Q: The target is a CheY-like chemotaxis protein from Leeuwenhoekiella.

Target sequence: MPETPTTLSVLAVDDNKLNLILLSQLLKLLGLSSDLAYSGAEAIEKAKFNDYQVIFMDIHMPEIDGFMATQEIRKYNQDVLIFALSADTTKPAIQKGLKSGMNAYLSKPITKDRLVAVLKEYLGDAIISLSA

Starting minibinder: NFLGRTPLTVEEIEFMRRAHFDAQQRIKALRKNGGSKELIKALEEFIEFLLRIAEAFEEAGRKANQ

A: All structures and outcomes here are computed predictions about the interface, not measurements.

Q: The first trial makes the binder replacements H20N, F57Y and G61E. H20 rests on target L18 and hydrogen-bonds to N19, F57 grazes target Q25, and G61 has no steady partner. Does binding rise?

A: No, predicted binding stays about flat, so the starting design remains the parent. N20 keeps the histidine's contacts, suggesting that a small amide can do the same job. E61 gains a hydrogen bond to target Q25 and a salt bridge to K28, perhaps offset by Y57 leaving the target and binder V10 losing target L26.

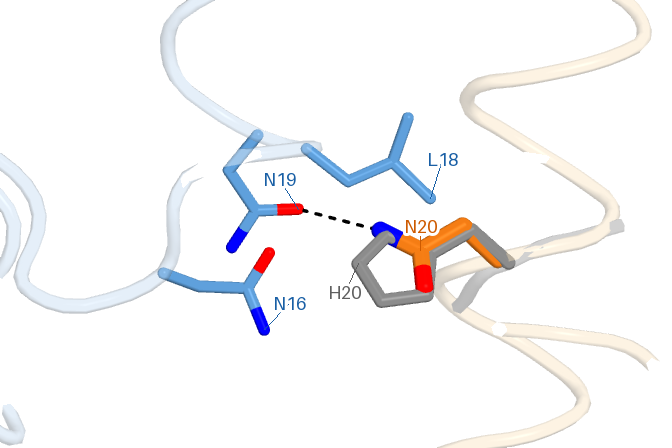
H20N is shown with the old side chain gray, the new one orange, and target N16, L18 and N19 blue. Throughout, dashed lines are the polar contacts of just the one model drawn; the description keeps to bonds found in a majority of the models.

Q: Binder E14 lies against target T111 and hydrogen-bonds to the K112 backbone, I47 brushes target L18, and E55 forms a salt bridge with target K17. Do E14D, I47V and E55I undermine the parent?

A: Yes, they weaken predicted binding. D14 keeps the backbone bond but loses target T111, V47 still brushes target L18, and I55 cannot form the salt bridge. Shorter reach and lost charge may both contribute.

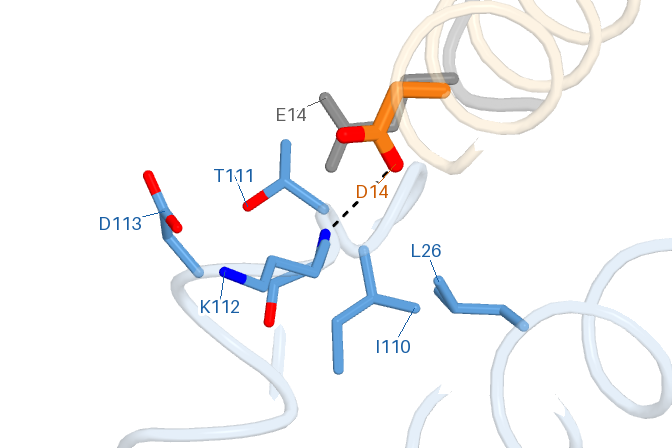
E14D appears beside target T111, K112 and D113.

Q: What is the effect of R18F, H20G and F21W? In the first helix, R18 meets target P109, H20 meets target L18 and N19, and F21 covers target A87, K108 and P109.

A: Negative, in the prediction. The variant has no reliable placement, so its contacts are unknown. Glycine removes a hydrogen-bonding side chain and may loosen the helix, while the new rings may fit poorly.

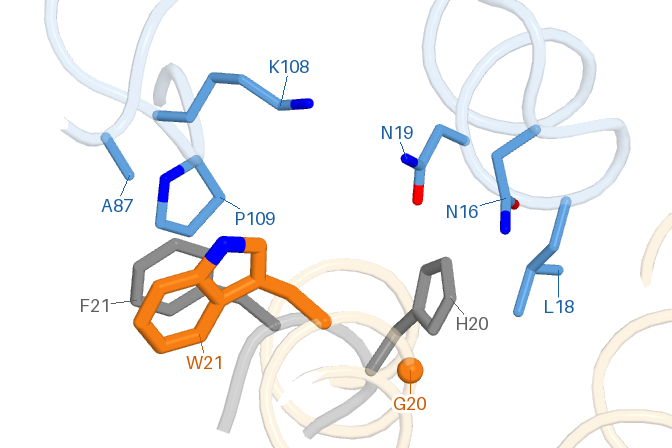
F21W and H20G are shown with target L18, N19, A87, K108 and P109.

Q: Do L3K, R18Q and H20Q raise, lower or preserve binding? Loop residue L3 has no lasting contact, R18 leans on target P109, and H20 engages target L18 and N19.

A: They lower predicted binding. K3 stays free, Q18 only skims target P109, and Q20 keeps target L18 but hydrogen-bonds to N16 instead of N19. The thinner packing or the changed partner could explain the drop.

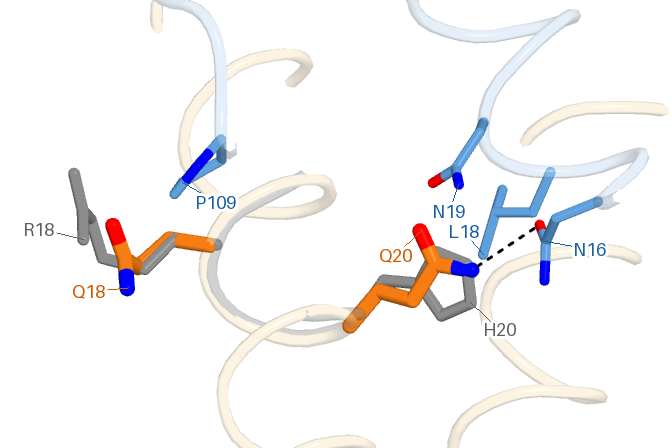
H20Q and R18Q appear with target N16, L18, N19 and P109.

Q: Binder I13 nestles among target L22, Q25, L26 and L29, M16 touches target L22, and F57 grazes target Q25. Does binding rise after I13P, M16W and F57S?

A: No, it is predicted to fall sharply, leaving the binder's position uncertain. Proline plausibly distorts the first helix where it meets the target's leucines, though the other replacements may share the blame.

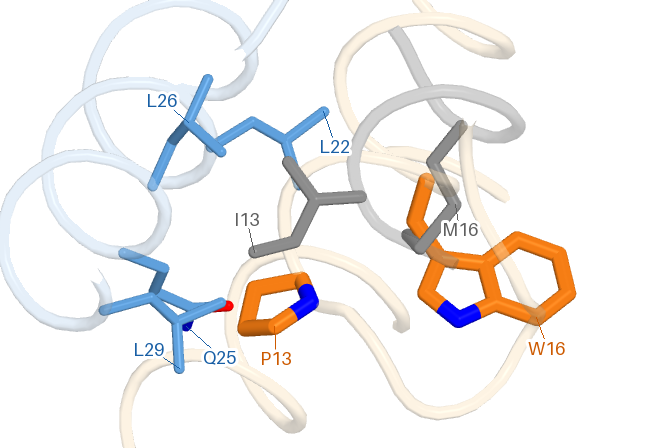
I13P and M16W are laid onto the parent's pose beside target L22, Q25, L26 and L29.

Q: Do E14Q, F21N and L51E undermine what the parent does well? E14 holds target T111 and K112, F21 covers target A87, K108 and P109, and L51 lies against target K17 and L18.

A: Yes, modelled binding is far worse, with no dependable arrangement. Each helix trades a hydrophobic contact residue for a polar one, which probably makes burial against the target less favorable.

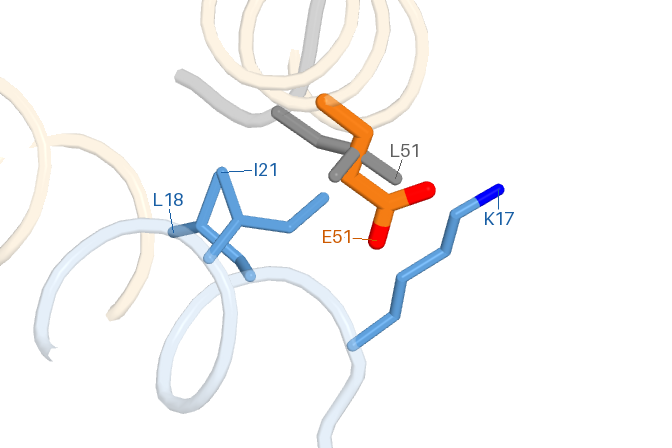
L51E is shown near target K17, L18 and I21.

Q: In the second helix, L50 rests on target L18, F57 brushes target Q25, and E58 skims target I21 and Q25. What is the effect of L50P, F57W and E58R?

A: Strongly negative, as computed. No trustworthy contacts emerge. Proline lacks the backbone hydrogen a helix needs, making L50P a reasonable suspect, but this trial does not isolate it.

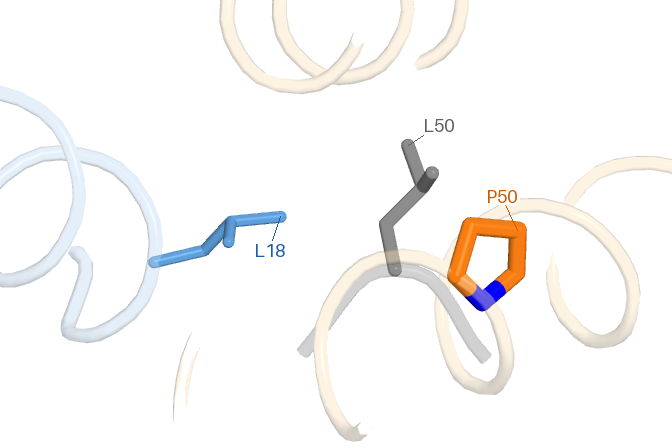
L50P is overlaid on the parent's pose next to target L18.

Q: Binder A54 sits against target I21, with F57 and E58 at the fringe near target Q25. Do A54W, F57Y and E58M raise, lower or preserve binding?

A: They greatly lower predicted binding, and the docking is unresolved. Alanine may allow a close approach to the target that bulky tryptophan prevents.

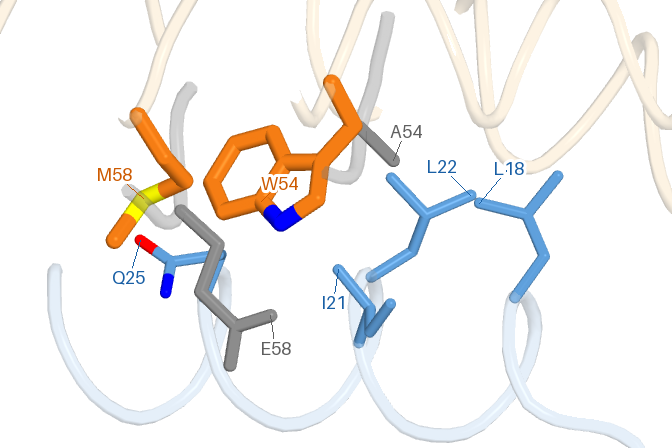
A54W and E58M appear with target L18, I21, L22 and Q25.

Q: Does binding rise with F21W, A54T and F57T? F21 meets target A87, K108 and P109, A54 meets target I21, and F57 lightly touches target Q25.

A: No, computed binding falls. Without a reliable placement, contacts cannot explain why. The larger ring at 21 or branched threonine at 54 might crowd the interface, and threonines also tend to weaken helices.

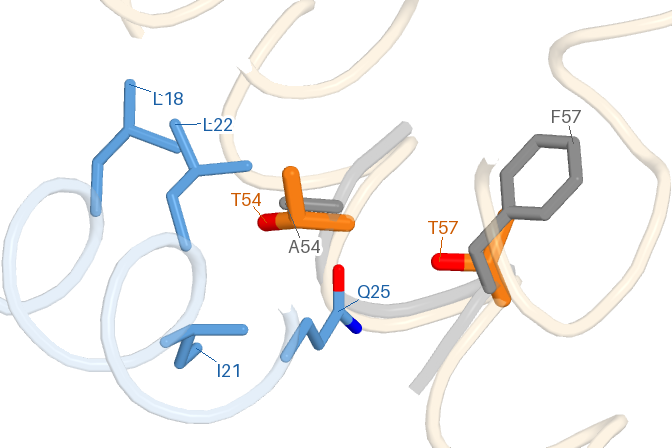
A54T and F57T are shown with target L18, I21, L22 and Q25.

Q: Binder E14 engages target T111 and K112, L51 lies on target K17 and L18, and E58 skims target I21 and Q25. Do E14D, L51D and E58I undermine the parent?

A: Yes, severely in the prediction, and the bound geometry is unclear. Both trials with an acid at 51 fare very badly, hinting that target L18 needs a hydrophobic neighbor despite the positive K17 beside it. Neither tests that replacement alone.

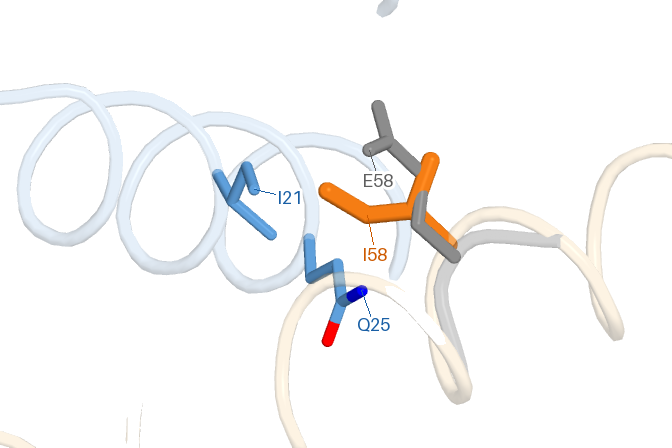
E58I is superimposed on the parent's pose near target I21 and Q25.

Q: What is the effect of R17K, H20I and A42S? R17 hydrogen-bonds to the target's N19 backbone and lies along L22 and L23. H20 contacts target L18 and N19, while A42 has no steady partner.

A: The predicted effect is strongly negative, with no settled pose. Isoleucine's side chain cannot hydrogen-bond, and lysine may keep a charge beside the target's leucines without reproducing arginine's backbone bond.

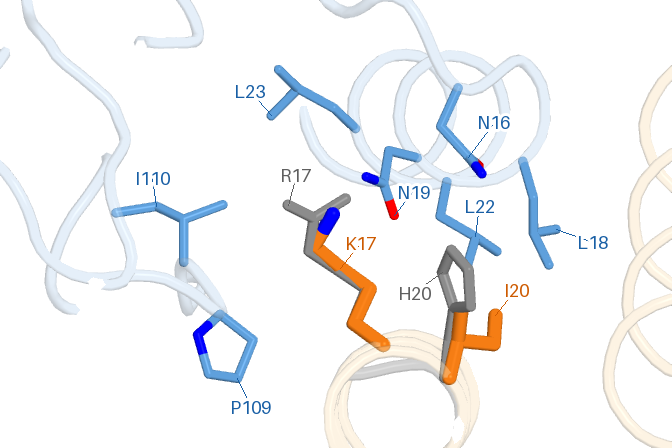
R17K and H20I appear among target L18, N19, L22 and L23.

Q: Do E14G, A54M and E55R raise, lower or preserve binding? E14 holds target T111 and K112, A54 touches target I21, and E55 pairs with target K17.

A: They lower modelled binding steeply. The new contacts are uncertain, but each replacement has a possible cost: glycine removes an anchoring side chain, methionine adds bulk, and arginine brings positive charge toward a target lysine.

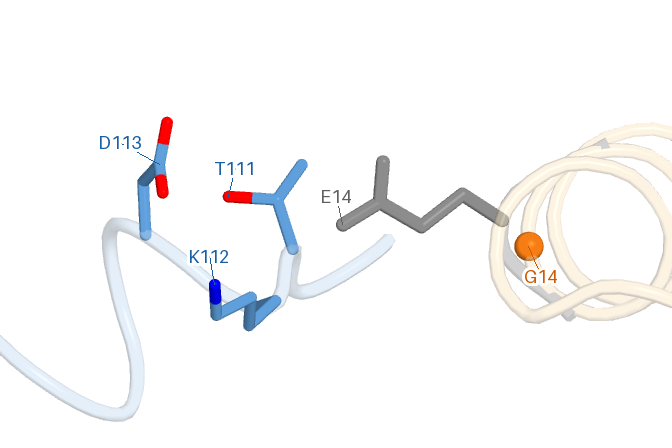
E14G is laid onto the parent's pose by target T111, K112 and D113.

Q: Binder V10 rests against target L26 and K112, F21 covers target A87, K108 and P109, and E58 grazes target I21 and Q25. Does binding rise after V10E, F21V and E58H?

A: No, it is expected to fall a long way, and the binder cannot be placed with confidence. A charge at 10 and a smaller side chain at 21 may weaken hydrophobic contact at both ends of the first helix's binding face.

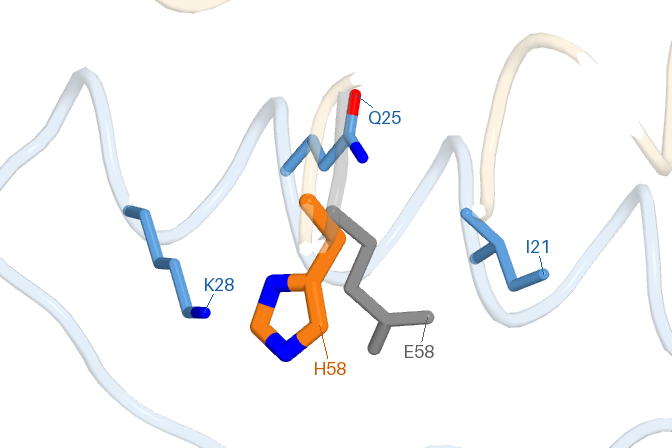
E58H is overlaid on the parent's pose with target I21, Q25 and K28.

Q: Do I13E, R18Y and E55L undermine the parent? I13 sits among target L22, Q25, L26 and L29, R18 meets target P109, and E55 pairs with target K17.

A: Yes, predicted binding weakens, and the pose is in doubt. Glutamate probably suits the leucine patch poorly, and leucine at 55 gives up the salt bridge.

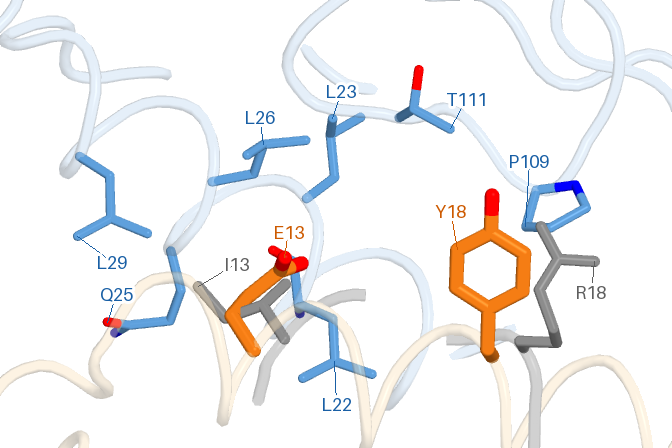
I13E and R18Y are shown with target L22, Q25, L26, L29 and P109.

Q: What is the effect of R17M, H20N and F57Y? R17 lies along target L22 and L23 and bonds to the N19 backbone, H20 contacts target L18 and N19, and F57 brushes target Q25.

A: Strongly positive in the prediction, and this variant becomes the parent. M17 gives up the backbone bond and settles against target L22, L23, L26 and I110. N20 keeps the histidine's contacts, and Y57 still brushes target Q25. H20N and F57Y change little alongside G61E in the first trial, so R17M is the likeliest cause, though it is never tested alone. Flexible, uncharged methionine probably fills this hydrophobic patch without the cost of burying a charge.

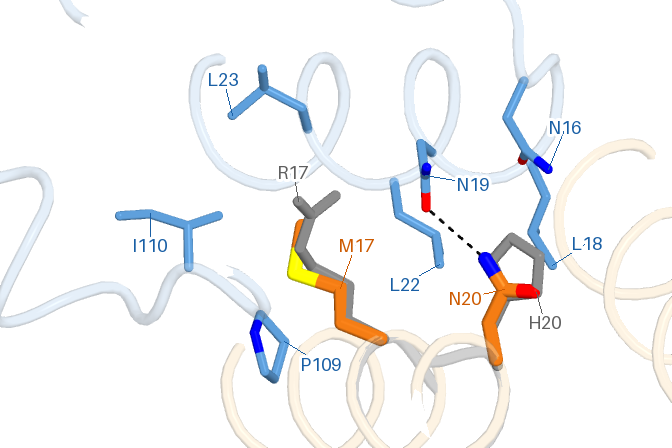
R17M and H20N appear with target L18, N19, L22, L23 and I110.

Q: On this new parent, do P7T, E45Q and I47R raise, lower or preserve binding? Loop residue P7 and second-helix E45 have no steady target contact, and I47 grazes target L18.

A: They raise predicted binding, and all three carry forward into the parent. T7 and Q45 stay clear of the target, while R47 lightly touches target N16 and L18. Binder N20 gains a hydrogen bond to target N16, and binder I13 loses target L29. The added bond may help, but the contacts do not show which replacement is responsible.

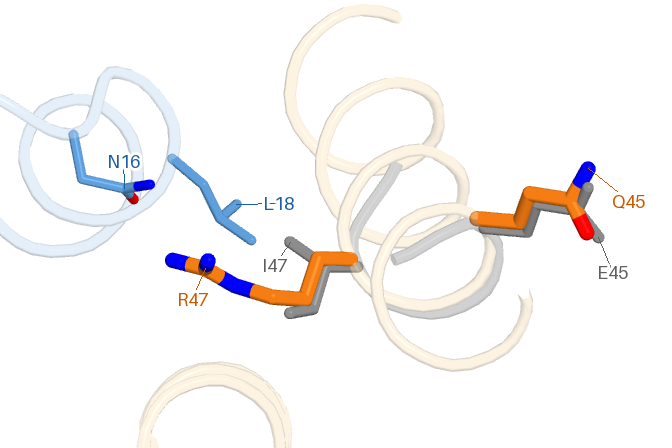
I47R and E45Q are shown with target N16 and L18.

Q: Binder E14 holds target T111 and the K112 backbone, F21 covers target A87, K108 and P109, and E58 skims target I21 and Q25. Does binding rise after E14R, F21Y and E58A?

A: No, computed binding falls, so the parent stays. R14 finds no steady partner, Y21 loses target K108, A58 only grazes target Q25, and binder V10 loses target L26. Reversing the charge near target K112 plausibly releases that end of the helix, though the other replacements may contribute.

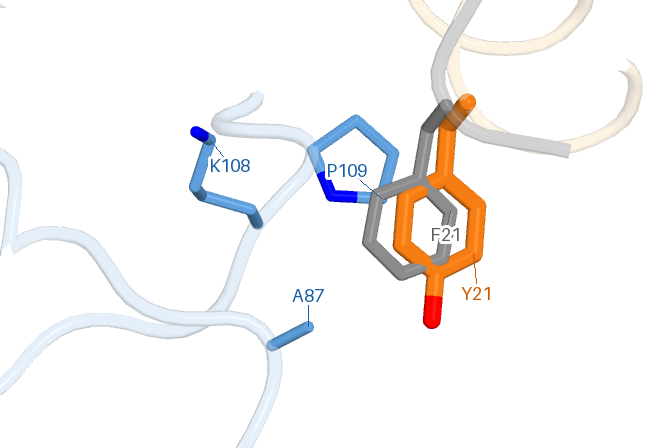
F21Y appears beside target A87, K108 and P109.

Q: Which design is best overall?

A: The one carrying P7T, R17M, H20N, E45Q, I47R and F57Y. It is predicted to bind far better than the start, with a confidently modelled interface.

Final sequence: NFLGRTTLTVEEIEFMMRANFDAQQRIKALRKNGGSKELIKALEQFREFLLRIAEAYEEAGRKANQ

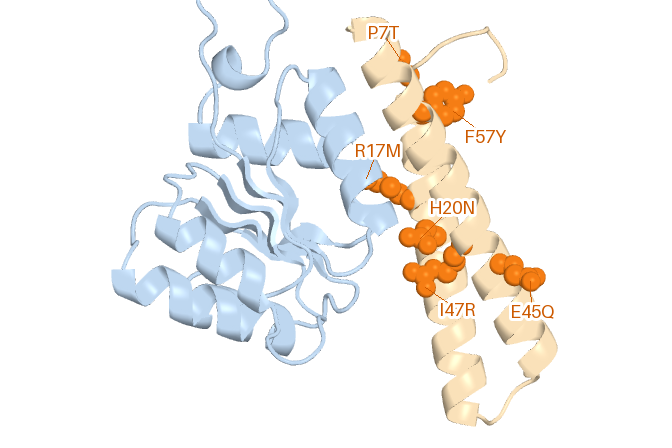
The whole final complex has the target in pale blue, the binder in pale orange, and side chains that differ from the start as orange spheres.

Q: What does this target want from a binder?

A: The predictions favor a hydrophobic face on the first helix, with V10, I13, M16 and especially M17 covering the patch formed by target L22, L23, L26 and I110. Binder F21 and R18 extend that face to target P109. On the second helix, they favor leucines at 50 and 51 against target L18, and a small residue at 54 against target I21.

Around that core, the favored polar partners are glutamate at 14 for the target's K112 backbone, asparagine at 20 for target N16 and N19, and glutamate at 55 for target K17.

Because the replacements come in groups, the cautions are inferences. The predictions argue against proline or glycine in the contacting helices, charge on the hydrophobic face, bulk at 54, replacing F21, and giving up either anchoring glutamate.